Side-chain replacements in a minibinder against a DUF111 protein

The target is a bacterial DUF111 domain-containing protein, and the sequence used may be one domain of it. The site is a mostly helical surface where leucines and alanines lie among arginines and glutamates. Nothing here has been assayed: the structures and all effects on binding are model predictions.

Target sequence: MTTLVWNLEENATRRHLLAVALLQLPEERRAQVLEAAEAAGVSDGHHHDLGEVNAAIDALAASERAKGDMRAVYRILAEAEAAAHGCTVEETHFHEVGNGEALRNVLAICLAVEALDPDEIAATRVQTGSGTVRCAHGELPIPAPATAAIIARGIPTCERKLEGERCTPTSAAVILHFVQRYDA

Starting binder, 92 residues: SPKRPMGEADLVKVADIYEILANAAKNPNAVEQVEAKLKELQAALTPQTMIDILKALIDFVEKSKSIPPEQKKKLLELTRRFLAEAEEAKRQ

Co-folded model of the target and the binder:
Amino acid sequence: MTTLVWNLEENATRRHLLAVALLQLPEERRAQVLEAAEAAGVSDGHHHDLGEVNAAIDALAASERAKGDMRAVYRILAEAEAAAHGCTVEETHFHEVGNGEALRNVLAICLAVEALDPDEIAATRVQTGSGTVRCAHGELPIPAPATAAIIARGIPTCERKLEGERCTPTSAAVILHFVQRYDA
Amino acid sequence: SPKRPMGEADLVKVADIYEILANAAKNPNAVEQVEAKLKELQAALTPQTMIDILKALIDFVEKSKSIPPEQKKKLLELTRRFLAEAEEAKRQ
């Protein structure tokens, strides 16, 4: 029985999610996961909507499990963007999260979870942070509208807020998809 | 402070190094950024843990097709220097 536990009380960013999962692996396996994320053939192109993202995922040199997890994460992101903009999922446009860097980052997490193959994934309450963040859309509150939309689907948050952006739309989508219980 | 085996904060730095390497073509400061992270890890980690990290990084850099040749040369010189230091530290 293996449980992956994400302690998200201070940091719920994608880098933290990846690092915690990799820490559970032997060193050689960590390197293999990071190499596989780079070798999967993620394009540097920009993917403007869910259809283009799913096509890019379909083309990756990765397992169907990893691809399935990526598609689920990106559906959550598309739904959050749709909610934030008051449009349908089919009408959404990806900005930062549709580029190759973003896809590679999500893939790395999916590969790390696949390599660990836990029986269960649990987390603490999630630290959203506080303040504002500057992005392509201008200055936004923390959590950003897309992050807040995902959180509203059932992610419990820390009452005490730390300064800065501690959970992003991408990391919230990964958490919502993978985490089965928040009582860790 | 006594040196320690790999913890979460250290692995975040290792993951950052892999990300910097993956984006090296777009980042003229990649070599300096990797060096800074290796210095932080060297200060905190046992010599054996540093050896394990550096051997994996050297293998990754050697096999990479995306790192520009001049940066690759500098990164190999850098990582091999840190490896030699870690191996010397282990002998003591």

The binder meets the site mainly through its first helix, with further contacts from the third. Each variant is compared with the parent sequence, meaning the best design up to that point.

1. The first variant combines K26N, Q42R and F60Y. Binder Lys26 forms a salt bridge with target Asp44, Gln42 in the second helix has no steady target contact, and Phe60 in the third lies against target Glu35 and Glu38. Predicted binding is weaker, and the replacements are dropped. The model cannot place this variant reliably. Losing the salt bridge or adding a hydroxyl to the ring could be responsible, but the effects cannot be separated.

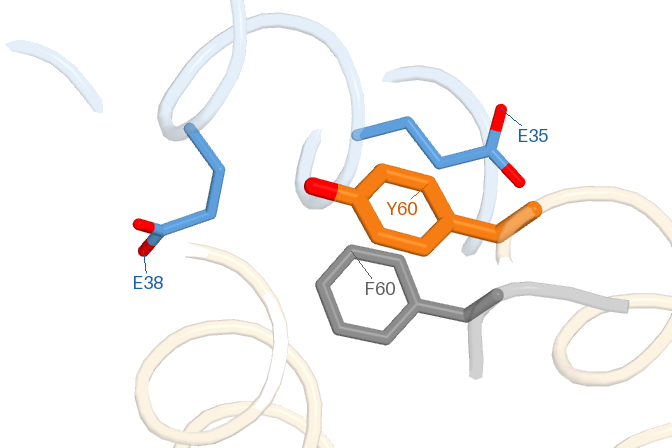
F60Y beside target Glu35 and Glu38, with the old side chain gray, the new one orange and target residues blue. Here and below, any dashes link polar atoms that lie close in one sampled model; the text counts only contacts that most of the models share.

2. E8W changes a first-helix glutamate that hydrogen-bonds to target His16 and rests on Val20. The variant comes out behind in the prediction and is set aside. No dependable binding arrangement emerges, perhaps because a bulky indole is a poor substitute for a flexible, charged side chain here.

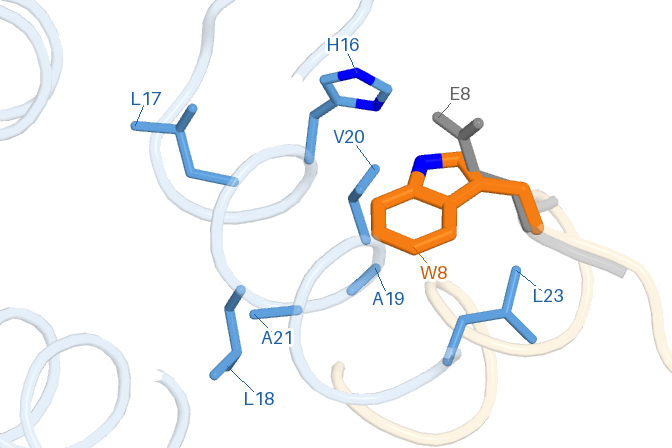
E8W laid onto the earlier design's pose, near target His16, Ala19, Val20 and Leu23.

3. F60M exchanges the ring lying against target Glu35 and Glu38 for a flexible thioether chain. Predicted binding is much weaker, so Phe60 stays. The binder's placement becomes uncertain, which suggests that hydrophobicity alone is insufficient: a broad, rigid ring may cover the aliphatic parts of the two glutamates better.

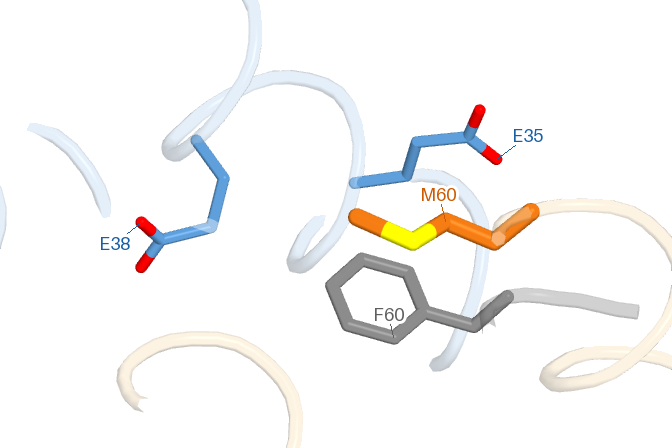
F60M with target Glu35 and Glu38.

4. A15I enlarges a first-helix residue that only grazes target Leu18. This variant comes out far ahead in the prediction and becomes the parent sequence. Ile15 packs against target Leu18, Ala19 and Leu22, probably filling hydrophobic space that alanine leaves open. Nearby, binder Glu19 gains a salt bridge with target Arg15 and is no longer close to the like charge of target Glu101.

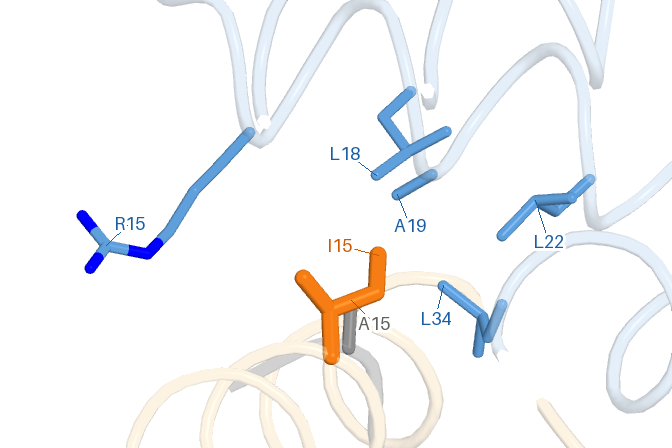
A15I among target Arg15, Leu18, Ala19, Leu22 and Leu34.

5. G7T, E8W and Q33E are made together. Binder Gly7, in the loop before the first helix, brushes target Leu23; Glu8 hydrogen-bonds to target His16 and packs against Leu23; Gln33 in the second helix has no stable contact. The model predicts much weaker binding, and none is kept. It finds no trustworthy pose. E8W is a suspect, given variant 2, although the other replacements may contribute.

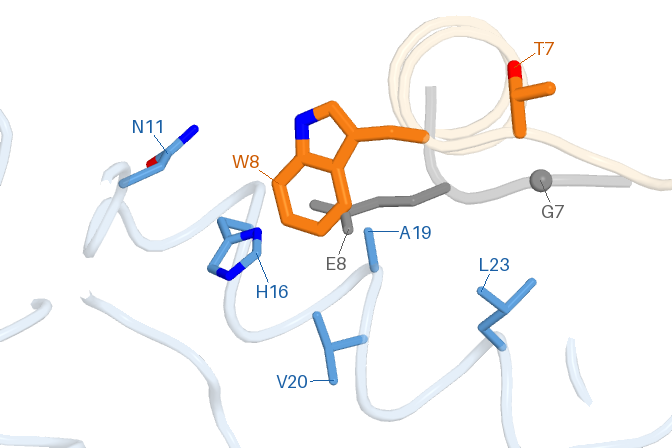
E8W and G7T laid onto the earlier design's pose, near target His16, Ala19, Val20 and Leu23.

6. L21M alters a first-helix residue with no steady target contact. Predicted binding is stronger, and Met21 is carried forward. It makes no steady contact either, but binder Asp16 now packs against target Arg15, and binder Asn23 hydrogen-bonds to target Arg104. A small adjustment in how the helix sits is possible; the contacts at position 21 offer no explanation.

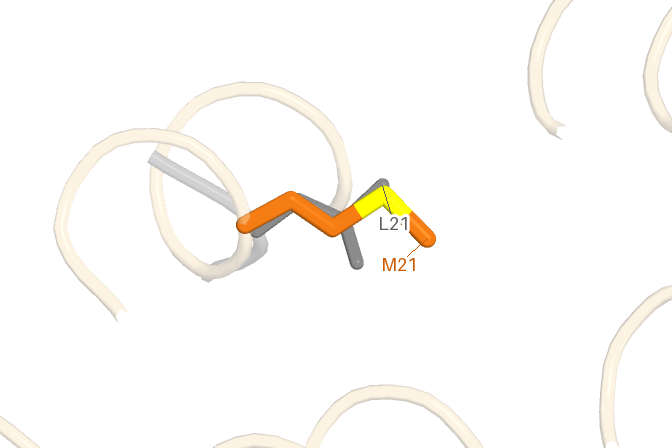
L21M, with no target residue close enough to be drawn.

7. This variant carries V12E, D59N and K72R. Binder Val12 lightly touches target Arg15 and Ala19, Asp59 in the third helix sits near the like charge of target Glu35, and Lys72 in the fourth has no regular contact. The combination comes out ahead in the prediction, and all three enter the parent sequence. Glu12 hydrogen-bonds to target Asn11 and His16 and packs against Arg15 and His16. Asn59 hydrogen-bonds to target Glu35, while Arg72 remains without a steady partner. Binder Met6 gains packing on target Leu23, and Ile15 on target Arg15; binder Glu8 trades its His16 hydrogen bond for contact with Val20. Both the new polar contacts and the relief of repulsion plausibly help, but no single replacement can be credited.

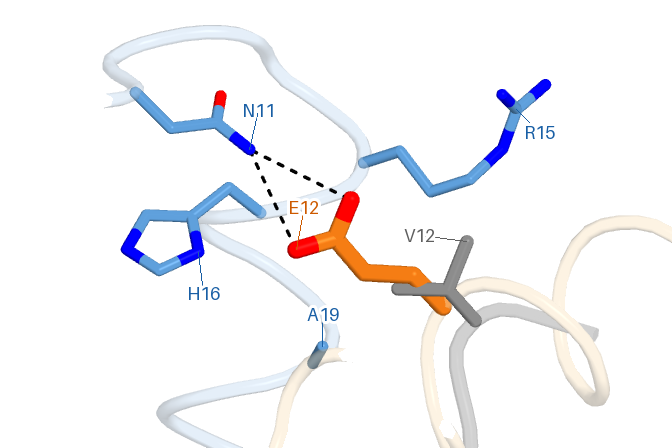
V12E with target Asn11, Arg15, His16 and Ala19.

8. E8L puts leucine in place of the glutamate that now rests on target Val20. Binding is predicted to be much weaker, and Glu8 is retained. The model no longer settles on a pose. The Val20 contact does not explain this, since leucine should suit a valine neighbor. As tryptophan also fares poorly, the charge or polarity of Glu8 may matter.

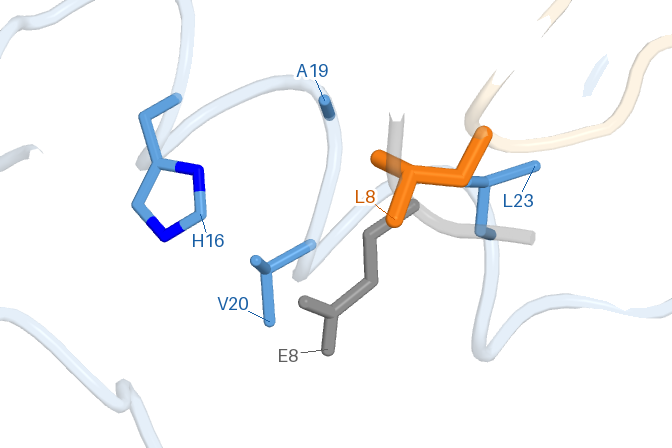
E8L near target His16, Ala19, Val20 and Leu23.

9. E12F replaces the glutamate that hydrogen-bonds to target Asn11 and His16 and lies against Arg15 and His16. The variant falls behind in the prediction, leaving the parent sequence unchanged. Phe12 packs on target Arg15 and Ala19 and makes a backbone hydrogen bond to Arg15. Binder Glu8 regains its bond to target His16, but Ile15 loses contact with target Arg15 and Ala19. This polar corner appears to suit a carboxylate better than a ring.

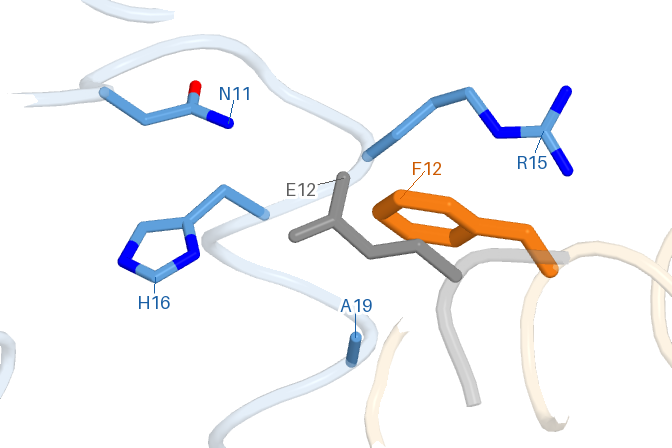
E12F with target Asn11, Arg15, His16 and Ala19.

10. L11W enlarges a first-helix leucine seated on target Ala19, Leu22 and Leu23. Predicted binding is weaker, so leucine stays. Trp11 keeps Leu22 and Leu23 and reaches target Arg30 and Leu34, but gives up Ala19, while binder Met6 loses target Leu23. The longer reach seems to come at the cost of a snug fit.

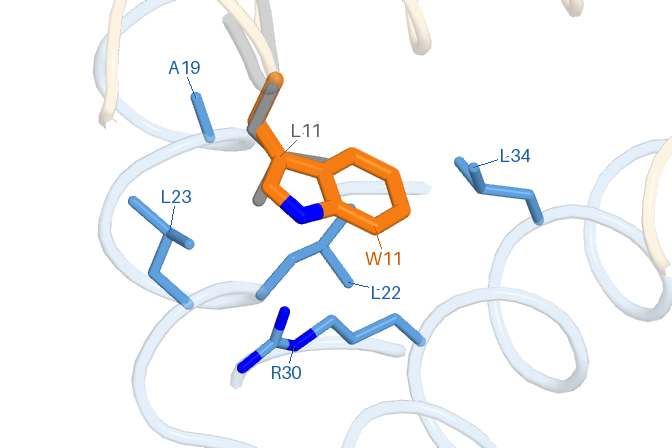
L11W among target Ala19, Leu22, Leu23, Arg30 and Leu34.

11. I15T introduces a smaller, polar side chain where isoleucine contacts target Arg15, Leu18, Ala19 and Leu22. It comes out far behind in the prediction and is discarded. Thr15 packs only on target Leu18 and Leu34. Binder Glu12 gains a salt bridge to target Arg15, but Asp16 loses its packing there and Glu19 its bridge, and binder Asn23 loses a hydrogen bond to target Glu101. Like alanine, threonine probably offers too little hydrophobic bulk.

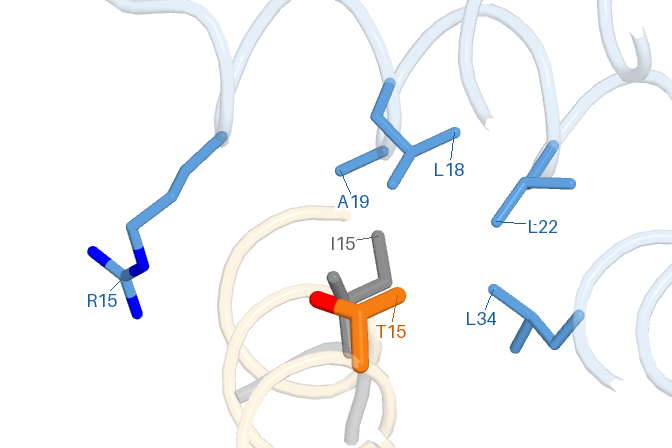
I15T among target Arg15, Leu18, Ala19, Leu22 and Leu34.

12. Y18N, N23D and F60M are combined. Binder Tyr18 lies on target Leu34, Asn23 hydrogen-bonds to target Glu101 and Arg104, and Phe60 covers target Glu35 and Glu38. Predicted binding is much weaker, and the parent sequence stands. Asn18 merely skims Leu34 and Glu38. Asp23 forms a salt bridge with Arg104 but puts a negative charge beside Glu101, and Met60 retains only Glu38. Binder Lys63 gains a salt bridge to Glu35, while hydrogen bonds from binder Asn59 to Glu35 and from Ser64 and Ser66 to Glu38 disappear. F60M is costly alone in variant 3, so the share of the other two is unknown.

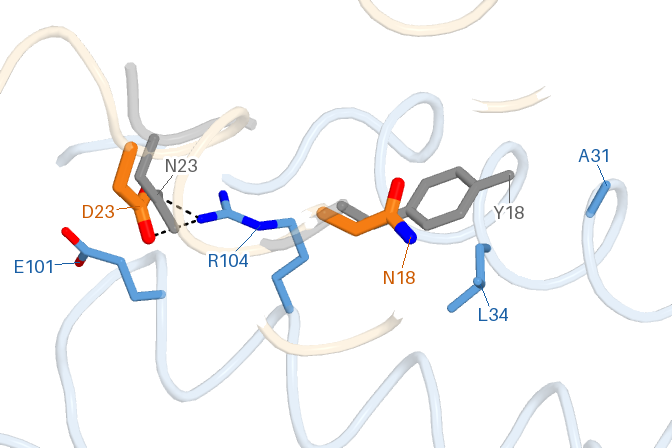
N23D and Y18N with target Ala31, Leu34, Glu101 and Arg104.

13. G7L adds a side chain to the loop glycine that brushes target Leu23. The prediction puts this variant behind, and Gly7 remains. Leu7 makes no better contact, and binder Met6 loses its packing on Leu23. Glycine may allow a backbone shape that positions its neighbor.

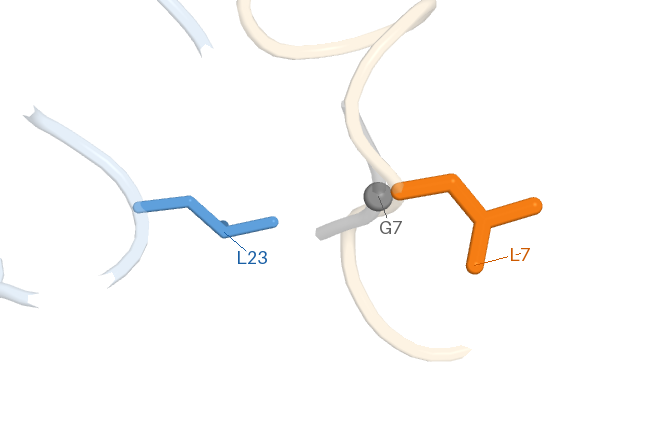
G7L beside target Leu23.

14. M6Y changes the loop methionine that packs against target Leu23. Much weaker binding is predicted, and the replacement is dropped. Tyr6 leaves Leu23 and only grazes target Glu27 and Arg30, while binder Glu19 loses its salt bridge with target Arg15. The flexible methionine probably fits against the leucine in a way the rigid ring cannot.

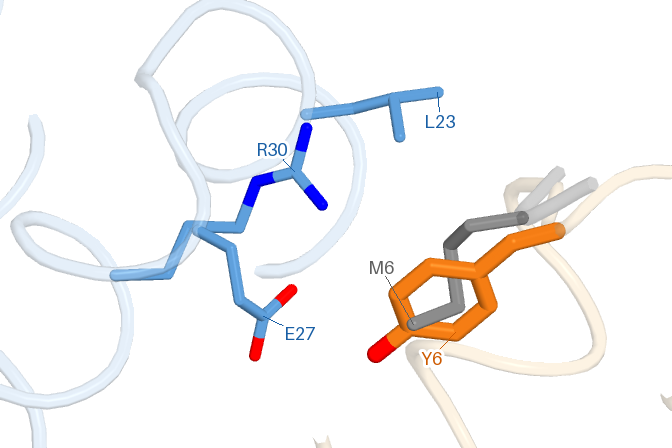
M6Y with target Leu23, Glu27 and Arg30.

15. E8W, L11Y and E12V alter one face of the first helix. Binder Glu8 rests on target Val20, Leu11 on target Ala19, Leu22 and Leu23, and Glu12 hydrogen-bonds to target Asn11 and His16. The variant comes out far behind in the prediction and is not kept. No reliable pose is found. This agrees with earlier replacements at these positions, though the loss cannot be divided among them.

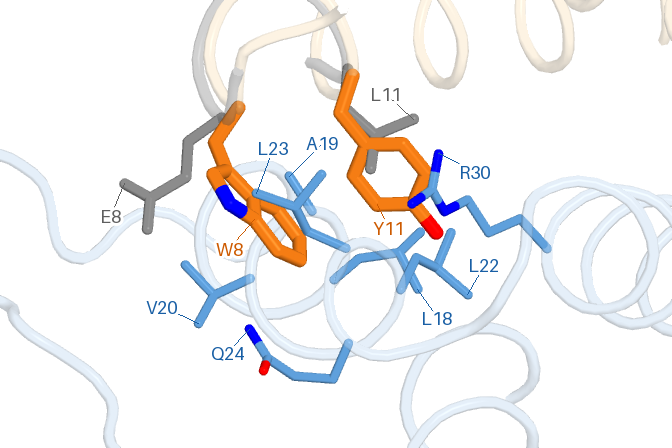
E8W and L11Y laid onto the earlier design's pose, near target Ala19, Val20, Leu22, Leu23 and Arg30.

The best design overall is variant 7, carrying V12E, A15I, L21M, D59N and K72R. Its interface is modelled with confidence, and its predicted binding is much stronger than that of the starting binder.

Final sequence: SPKRPMGEADLEKVIDIYEIMANAAKNPNAVEQVEAKLKELQAALTPQTMIDILKALINFVEKSKSIPPEQRKKLLELTRRFLAEAEEAKRQ

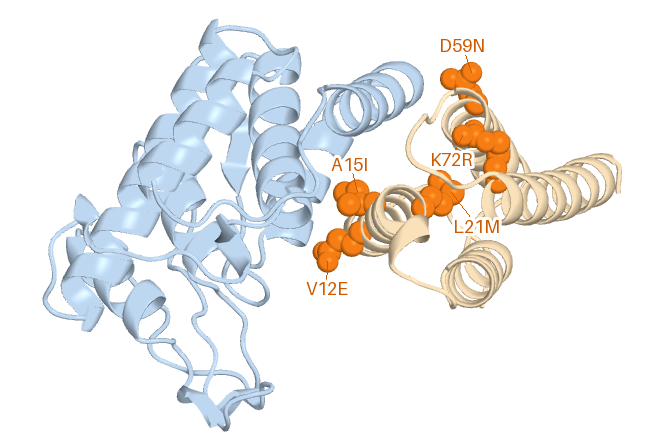
The final complex, with the target pale blue, the binder pale orange and side chains that differ from the start as orange spheres.

The predictions favor well-fitted aliphatic side chains over the target's Leu18, Ala19, Leu22 and Leu23. Isoleucine at binder position 15 has the clearest support, with Leu11 and Met6 covering the rest of the patch and glycine preferred at 7. Aromatic replacements at 6 and 11, and small side chains at 15, are best avoided.

Around that patch, the model favors polar partners. Glutamate beats the hydrophobic residues tried at binder positions 8 and 12, and Asp16 and Glu19 pair with target Arg15, Glu19 also with Arg14. Beside target Glu101 and Glu35, the best design uses neutral Asn23 and Asn59, which hydrogen-bond where an aspartate meets a like charge, although neither is tested alone. Binder Tyr18 covers target Leu34, and Ser64 and Ser66 hydrogen-bond to target Glu38. Over Glu35 and Glu38, the predictions favor keeping the ring of binder Phe60 and avoiding methionine.